# Substitutions in a minibinder against a polyketide cyclase family protein

The starting design was a helical minibinder of 73 residues, set against a polyketide cyclase/dehydrase/lipid transport protein. All structures and effects described here are computed predictions, untested by experiment.

Target sequence: MKELRTEIHIQAPVEKVWKVLTDVEKYPQWNPFIKSLQGDLVEGEIIQVELQPADKKPMTMRPQIILVQKERELRWKGRMFLPGIFDGEHIFELTVLENQTTQFIHREKFSGIMVPFLKKMLDNNTRRGFEMMNQQLKERCEAQ

Starting binder: QKALFSLRALRIFRSIIAWAKGFNPDIYYFLKEIYLEVIEENKEALDEDDEEAEEELEELIEEIEEEEEELEQ

Predicted starting complex, target first:
């Protein structure tokens, strides 16, 4: 099990951060890592996501939504092809820090036999993709 | 500097990639790109005098490139 964890503080109330995060039809306008997301954010549903780690070609995945807690957590789980080869559980968490400020935690749990071979790509290209998304989410939430 | 992965580990990686091409071509090409990057990093980490190990890494590159040409027929 390998976990990639990033975070950023956003000067906006959690309700606004959640609204921007879940307005998935707008992702192509601002999200440099999740280029698009199609489907319903409903537990058990399959969505289609186009992911682009920094400096890599985008790839399409079809993960299953496993948790939707309004204004607290959004989580989905997917696999590259077969269970146990390369599995990812993608997690967004929101925490209220103080008046008008939200902690956004962006993390993913990776497992499977491929993880050792992909470690450098995860620690570099994927981490940078997360950080770019976090920054753009922050800027979009803080814009008036 | 020592190699980052053994030749045995790299052949396991290649076997997974070969299996992926019967499954999903997009995954195959994604993993092939990473595989080639890993091989180049292994070559750069080798001692300059380890010609046998370098030749074995070149053979891995040639093998996966030959497989791709077969797919394009």
């Amino acid at each position: 099990m390998k976990e990639l964890r990033t975070e950023i503080h956003i000067q906006a109330p959690v309700e606004k951060v959640w609204k921007v995060l879940t307005d998935v039809e707008k992702y192509p306008q601002w999200n440099p890592f999740i280029k698009s997301l199609q489907g319903d954010l409903v537990e058990g549903e399959i969505i289609q996501v186009e992911l682009q780690p920094a400096d890599k070609k985008p790839m399409t995945m079809r993960p299953q939504i496993i948790l939707v807690q309004k204004e607290r957590e959004l989580r989905w789980k997917g696999r590259m092809f077969l269970p146990g080869i390369f599995d990812g559980e993608h997690i967004f968490e929101l925490t209220v820090l103080e008046n008008q400020t939200t902690q956004f935690i962006h993390r993913e749990k990776f497992s499977g036999i491929m993880v050792p071979f992909l470690k450098k790509m995860l620690d570099n290209n994927t981490r940078r993709g997360f950080e770019m998304m976090n920054q753009q989410l922050k800027e979009r939430c803080e814009a008036q | 500097q020592k190699a980052l992965f053994s030749l045995r580990a790299l052949r396991i990686f290649r076997s997974i990639i070969a299996w992926a091409k019967g499954f999903n071509p997009d995954i195959y090409y994604f993993l092939k790109e990473i595989y080639l990057e890993v091989i180049e990093e292994n070559k750069e980490a080798l001692d300059e005098d380890d010609e046998e190990a370098e030749e074995e890494l070149e053979e891995l590159i040639e093998e996966i490139e030959e497989e791709e040409e077969e797919l394009e027929q």

The binder's first two helices covered a hydrophobic surface that included target Met80, Phe81, Met114, Phe117 and Met121. Binder Phe5 reached in from the opening loop, while binder Glu37 and Glu41 formed salt bridges with target Lys56 and Lys120. Each mutant was built on and compared with the reference, the best design up to that point.

## 1. Ile16Leu

Ile16, in the binder's first helix, lay against target Phe81, Ile113 and Met114. Leucine left the modelled interaction essentially unchanged and was not kept. It exchanged Phe81 for target Ile85, apparently an even hydrophobic trade.

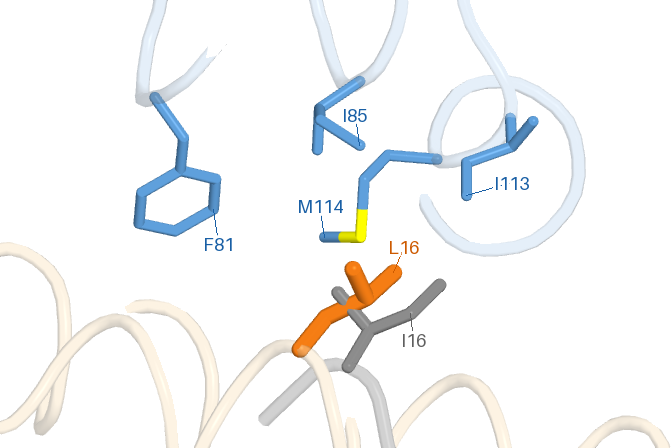
Ile16Leu, with the old side chain gray, the new one orange, and target Phe81, Ile85, Ile113 and Met114 blue. Dashes in these pictures mark polar contacts in a single prediction; some don't hold up in repeat predictions, and the text doesn't count them.

## 2. Ile34Tyr

In the second helix, Ile34 touched target Leu118 and Met121. Tyrosine was predicted to be harmless, but did not displace the reference. It preserved both contacts and hydrogen-bonded to the target's Phe117 backbone, perhaps only repaying the cost of removing its hydroxyl from water.

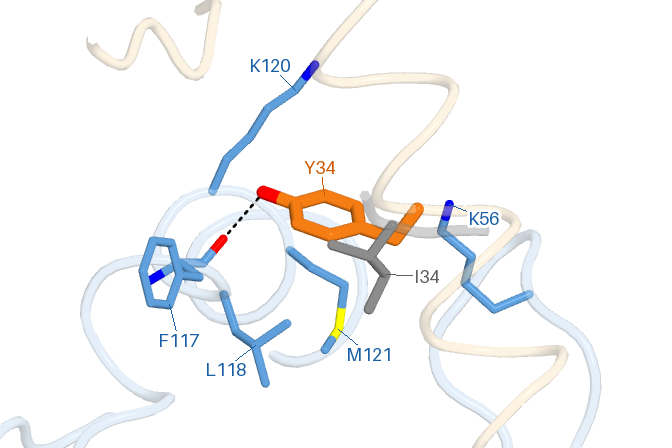
Ile34Tyr beside target Phe117, Leu118 and Met121.

## 3. Ala9Asp and Leu57Met

Ala9 rested on target Phe117, whereas Leu57, in the third helix, had no lasting target contact. The pair made no appreciable predicted difference and was dropped. Asp9 still met Phe117, possibly with its charge exposed to water, and Met57 stayed outside the interface.

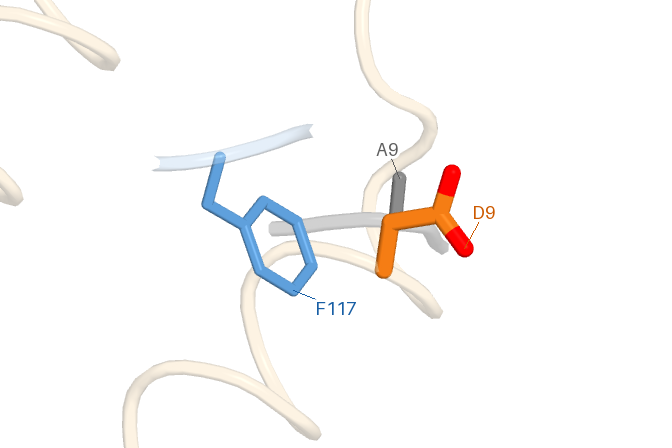
Ala9Asp beside target Phe117.

## 4. Leu31Gln

Leu31 sat in the second helix against target Met80. With glutamine, the modelled interface deteriorated. The amide only grazed target Met80, Phe81, Met114 and Leu118, nonpolar surroundings that probably suited leucine better.

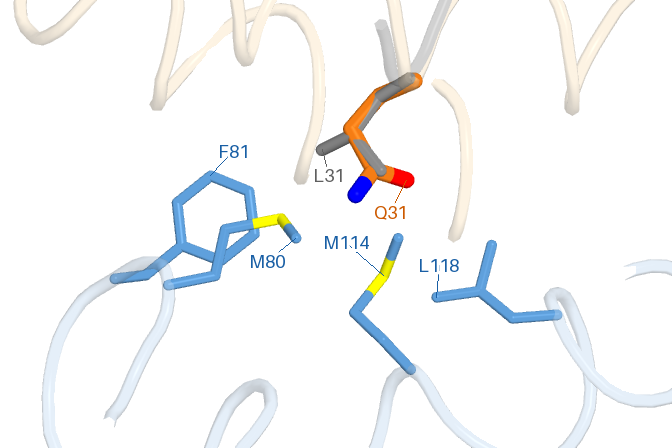
Leu31Gln among target Met80, Phe81, Met114 and Leu118.

## 5. Trp19Tyr

Trp19, in the first helix, covered the target loop residues Phe81 and Leu82. The modelled interaction became stronger with tyrosine, and this mutant became the reference. Tyr19 had the same partners, so the contacts did not explain the gain.

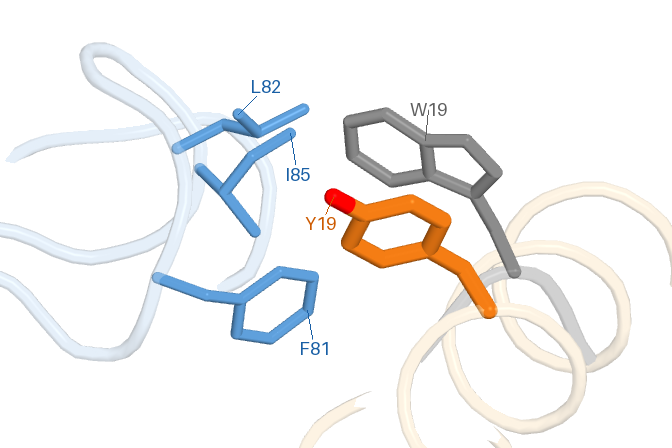
Trp19Tyr near target Phe81, Leu82 and Ile85.

## 6. Phe23Ile

At the end of the first helix, Phe23 leaned on target Phe81. Isoleucine was predicted to be neutral and was not adopted. It made no persistent target contact, suggesting that the original ring had contributed little.

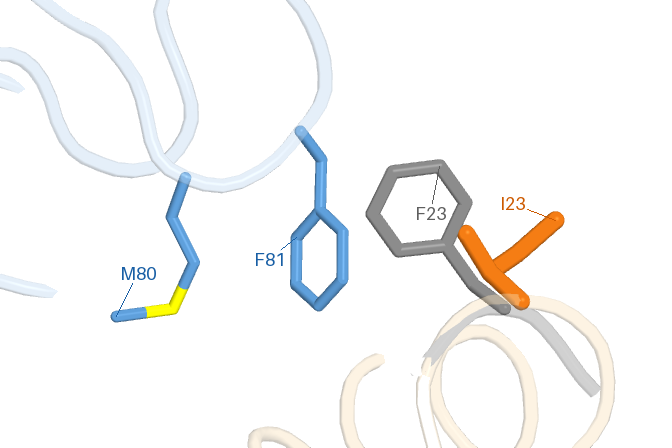
Phe23Ile with target Met80 and Phe81.

## 7. Phe30Gln

From the second helix, Phe30 spanned target Met59, Met80 and Met121. Glutamine weakened the modelled interaction. It merely brushed the target from Lys56 to Met59, and the lost hydrophobic packing was the likely cause.

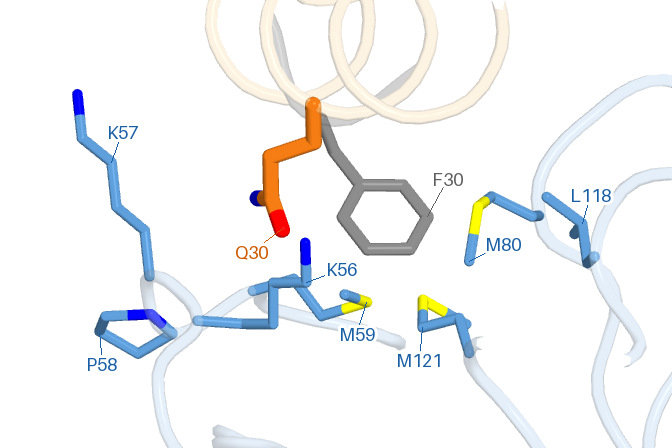
Phe30Gln with target Lys56 to Met59, Met80 and Met121.

## 8. Phe5Leu, Ile16Leu and Ile34Tyr

In the reference, Phe5 touched target Pro116 and Phe117, Ile16 met target Phe81 and Met114, and Ile34 met target Leu118 and Met121. Together, the substitutions were predicted to be harmful. Leu5 lost Pro116, Leu16 traded Phe81 for Phe117, and Tyr34 added a hydrogen bond to the Met121 backbone. Suspicion fell on Phe5Leu because the others had been harmless singly, although this mutant could not separate them.

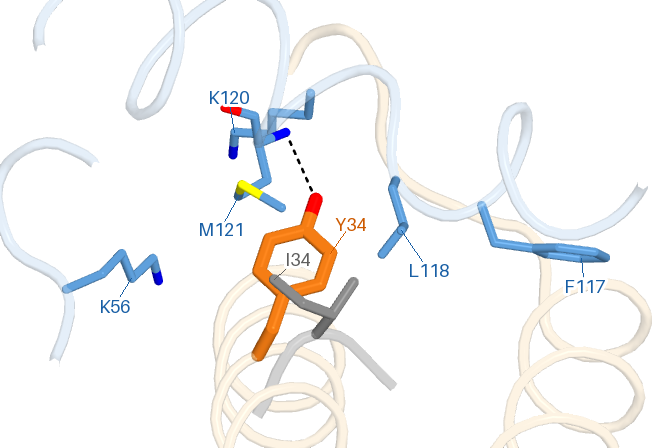
Ile34Tyr in the triple mutant, beside target Leu118 and Met121.

## 9. Phe5Ile

Isoleucine replaced the loop phenylalanine that lay across target Pro116 and Phe117. The modelled interaction became much weaker. Ile5 reached only Phe117, probably because a branched aliphatic chain could not cover both rings as a flat aromatic one had.

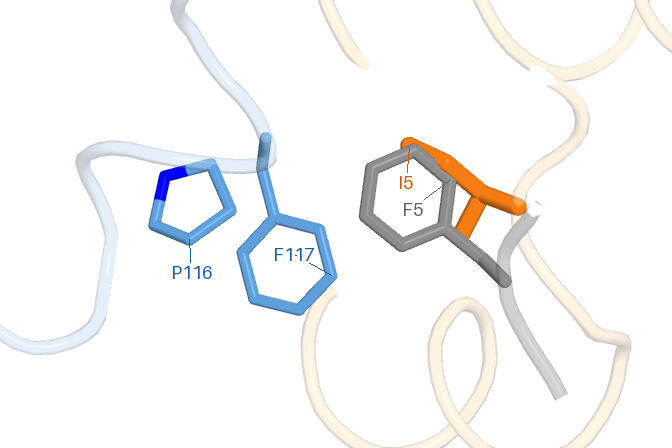
Phe5Ile beside target Pro116 and Phe117.

## 10. Phe5Leu and Phe13Tyr

Both binder phenylalanines touched target Phe117, with Phe5 also on target Pro116 and Phe13 on target Met114. The modelled interface deteriorated in the double mutant. Tyr13 kept its partners and hydrogen-bonded to the target's Ile113 backbone, but Leu5 again missed Pro116, plausibly the more important change.

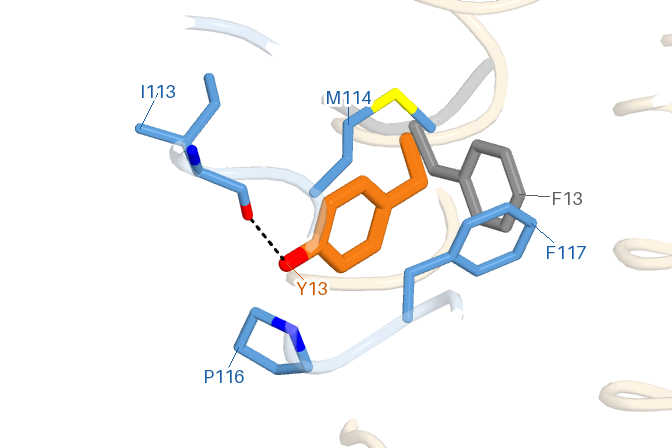
Phe13Tyr in the double mutant, near target Ile113, Met114 and Phe117.

## 11. Ile12Val

Ile12, in the first helix, only just reached target Ile113. Valine had little predicted effect, and the reference stood. The shorter chain made no consistent contact, but there had apparently been little to lose.

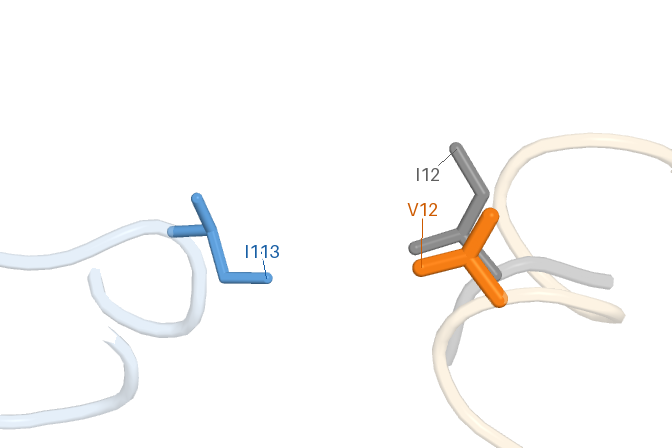
Ile12Val with target Ile113.

## 12. Phe5Leu

Phe5, the partner of target Pro116 and Phe117, was now changed to leucine alone. The substitution was predicted to be very harmful. Leu5 retained only Phe117, as isoleucine had, supporting the inference that this site needed a broad ring. The contacts did not clearly explain why the combinations had suffered less.

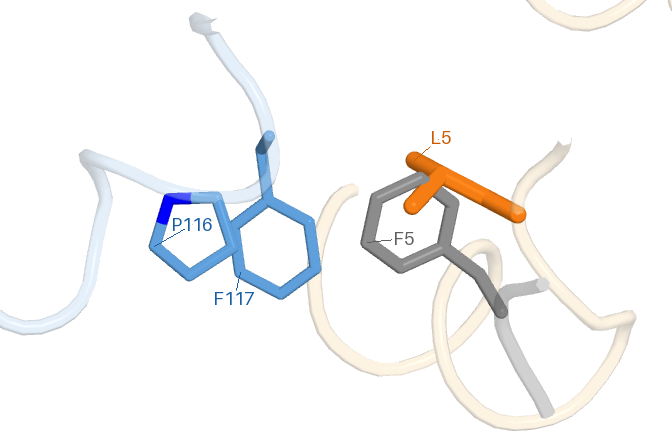
Phe5Leu beside target Pro116 and Phe117.

## 13. Phe13Tyr

Phe13, resting on target Met114 and Phe117 from the first helix, was also substituted alone. The modelled interface held about level, and tyrosine was not retained. Its ring kept both partners, and this tolerance pointed to Phe5Leu as the liability in mutant 10.

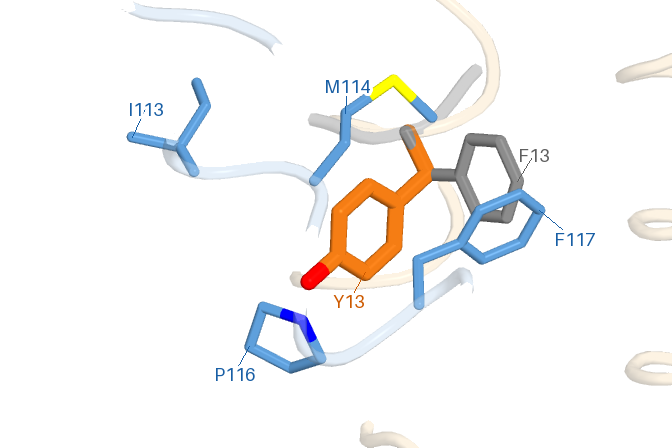
Phe13Tyr alone, near target Met114 and Phe117.

## 14. Phe23Gln, Ile27Asn and Glu33Asp

Phe23 touched target Phe81; in the second helix, Ile27 met target Met80 and Phe81, and Glu33 paired with target Lys56. The modelled interface improved, and all three substitutions joined Tyr19 in the reference. Gln23 and Asn27 still touched Phe81, Asn27 hydrogen-bonded to the backbone of target Thr60, and Asp33 moved the salt bridge to target Lys57. Better polar pairing may have helped, though no single substitution could be credited. Binder Asp26 also came close to the like-charged target Glu50.

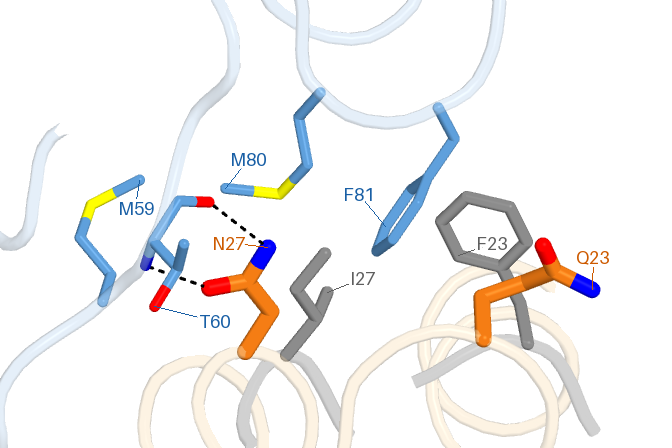
Ile27Asn and Phe23Gln near target Met59, Thr60, Met80 and Phe81.

## 15. Glu41Asp

Glu41, in the second helix, formed a salt bridge with target Lys120. Aspartate left the modelled interaction about as strong and was not carried forward. The bridge survived, presumably because the flexible lysine accommodated a shorter partner.

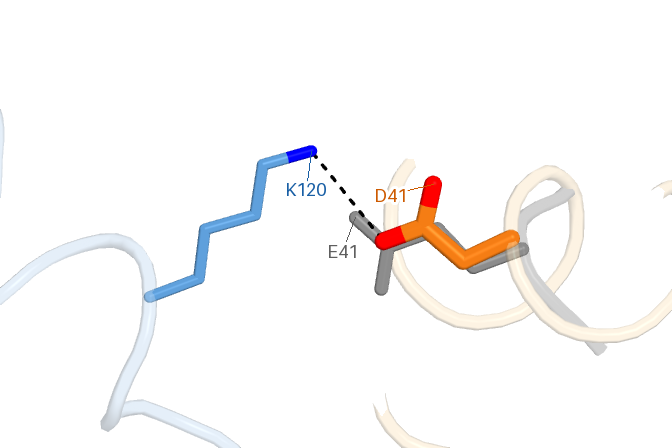
Glu41Asp beside target Lys120.

## 16. Ile12Leu and Asp26Thr

Ile12 skimmed target Ile113, and Asp26, early in the second helix, lay near target Glu50. The pair was predicted to be helpful and entered the reference. Leu12 settled against Ile113, while Thr26 contacted target Pro58, Met59 and Thr60. Closer packing, relief of charge repulsion or both could have accounted for the gain.

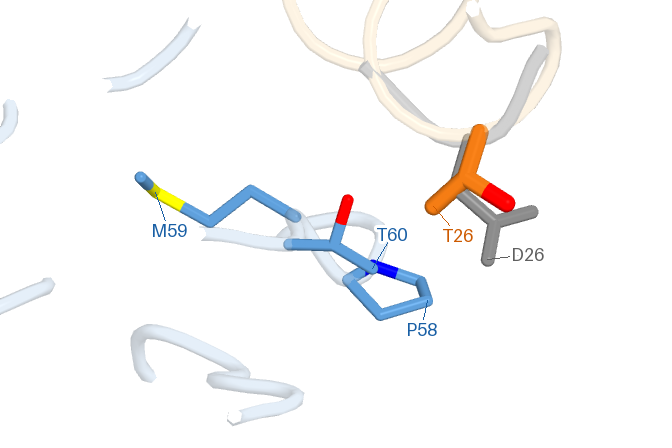
Asp26Thr beside target Pro58, Met59 and Thr60.

## The final design and the target's preferences

Mutant 16 was the best design, with a modelled interaction far stronger than at the start and a confidently predicted interface. It carried Ile12Leu, Trp19Tyr, Phe23Gln, Asp26Thr, Ile27Asn and Glu33Asp.

Final binder: QKALFSLRALRLFRSIIAYAKGQNPTNYYFLKDIYLEVIEENKEALDEDDEEAEEELEELIEEIEEEEEELEQ

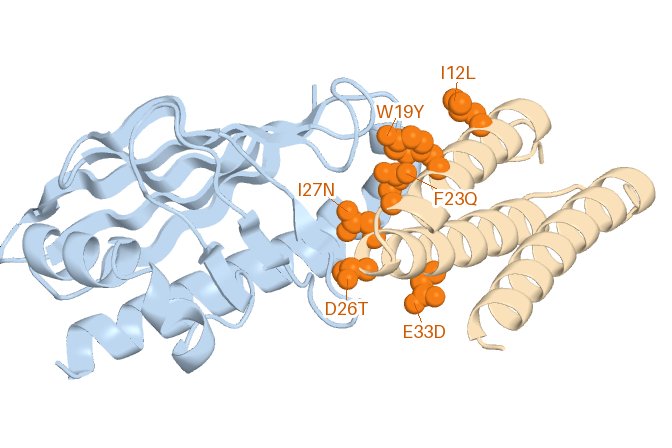
The final complex, with the target pale blue, the binder pale orange and side chains that differ from the start as orange spheres.

The predictions favored a hydrophobic core built on binder Phe5 across target Pro116 and Phe117, binder Phe30 among the target's methionines, and binder Leu31 against target Met80. Tyrosine was preferred to tryptophan at position 19, beside target Phe81. Binder positions 13, 16 and 34 tolerated the bulky alternatives tried, although an extra hydrogen bond did not guarantee a gain.

Around this core, the favored combinations placed leucine at binder position 12, glutamine at 23, and small neutral polar residues at 26 and 27 along the target strand bearing Thr60. Acidic residues at binder positions 33, 37 and 41 faced target lysines. The predictions argued most strongly against leucine or isoleucine at position 5, also against glutamine at 30 or 31, and more tentatively against a negative charge near target Glu50.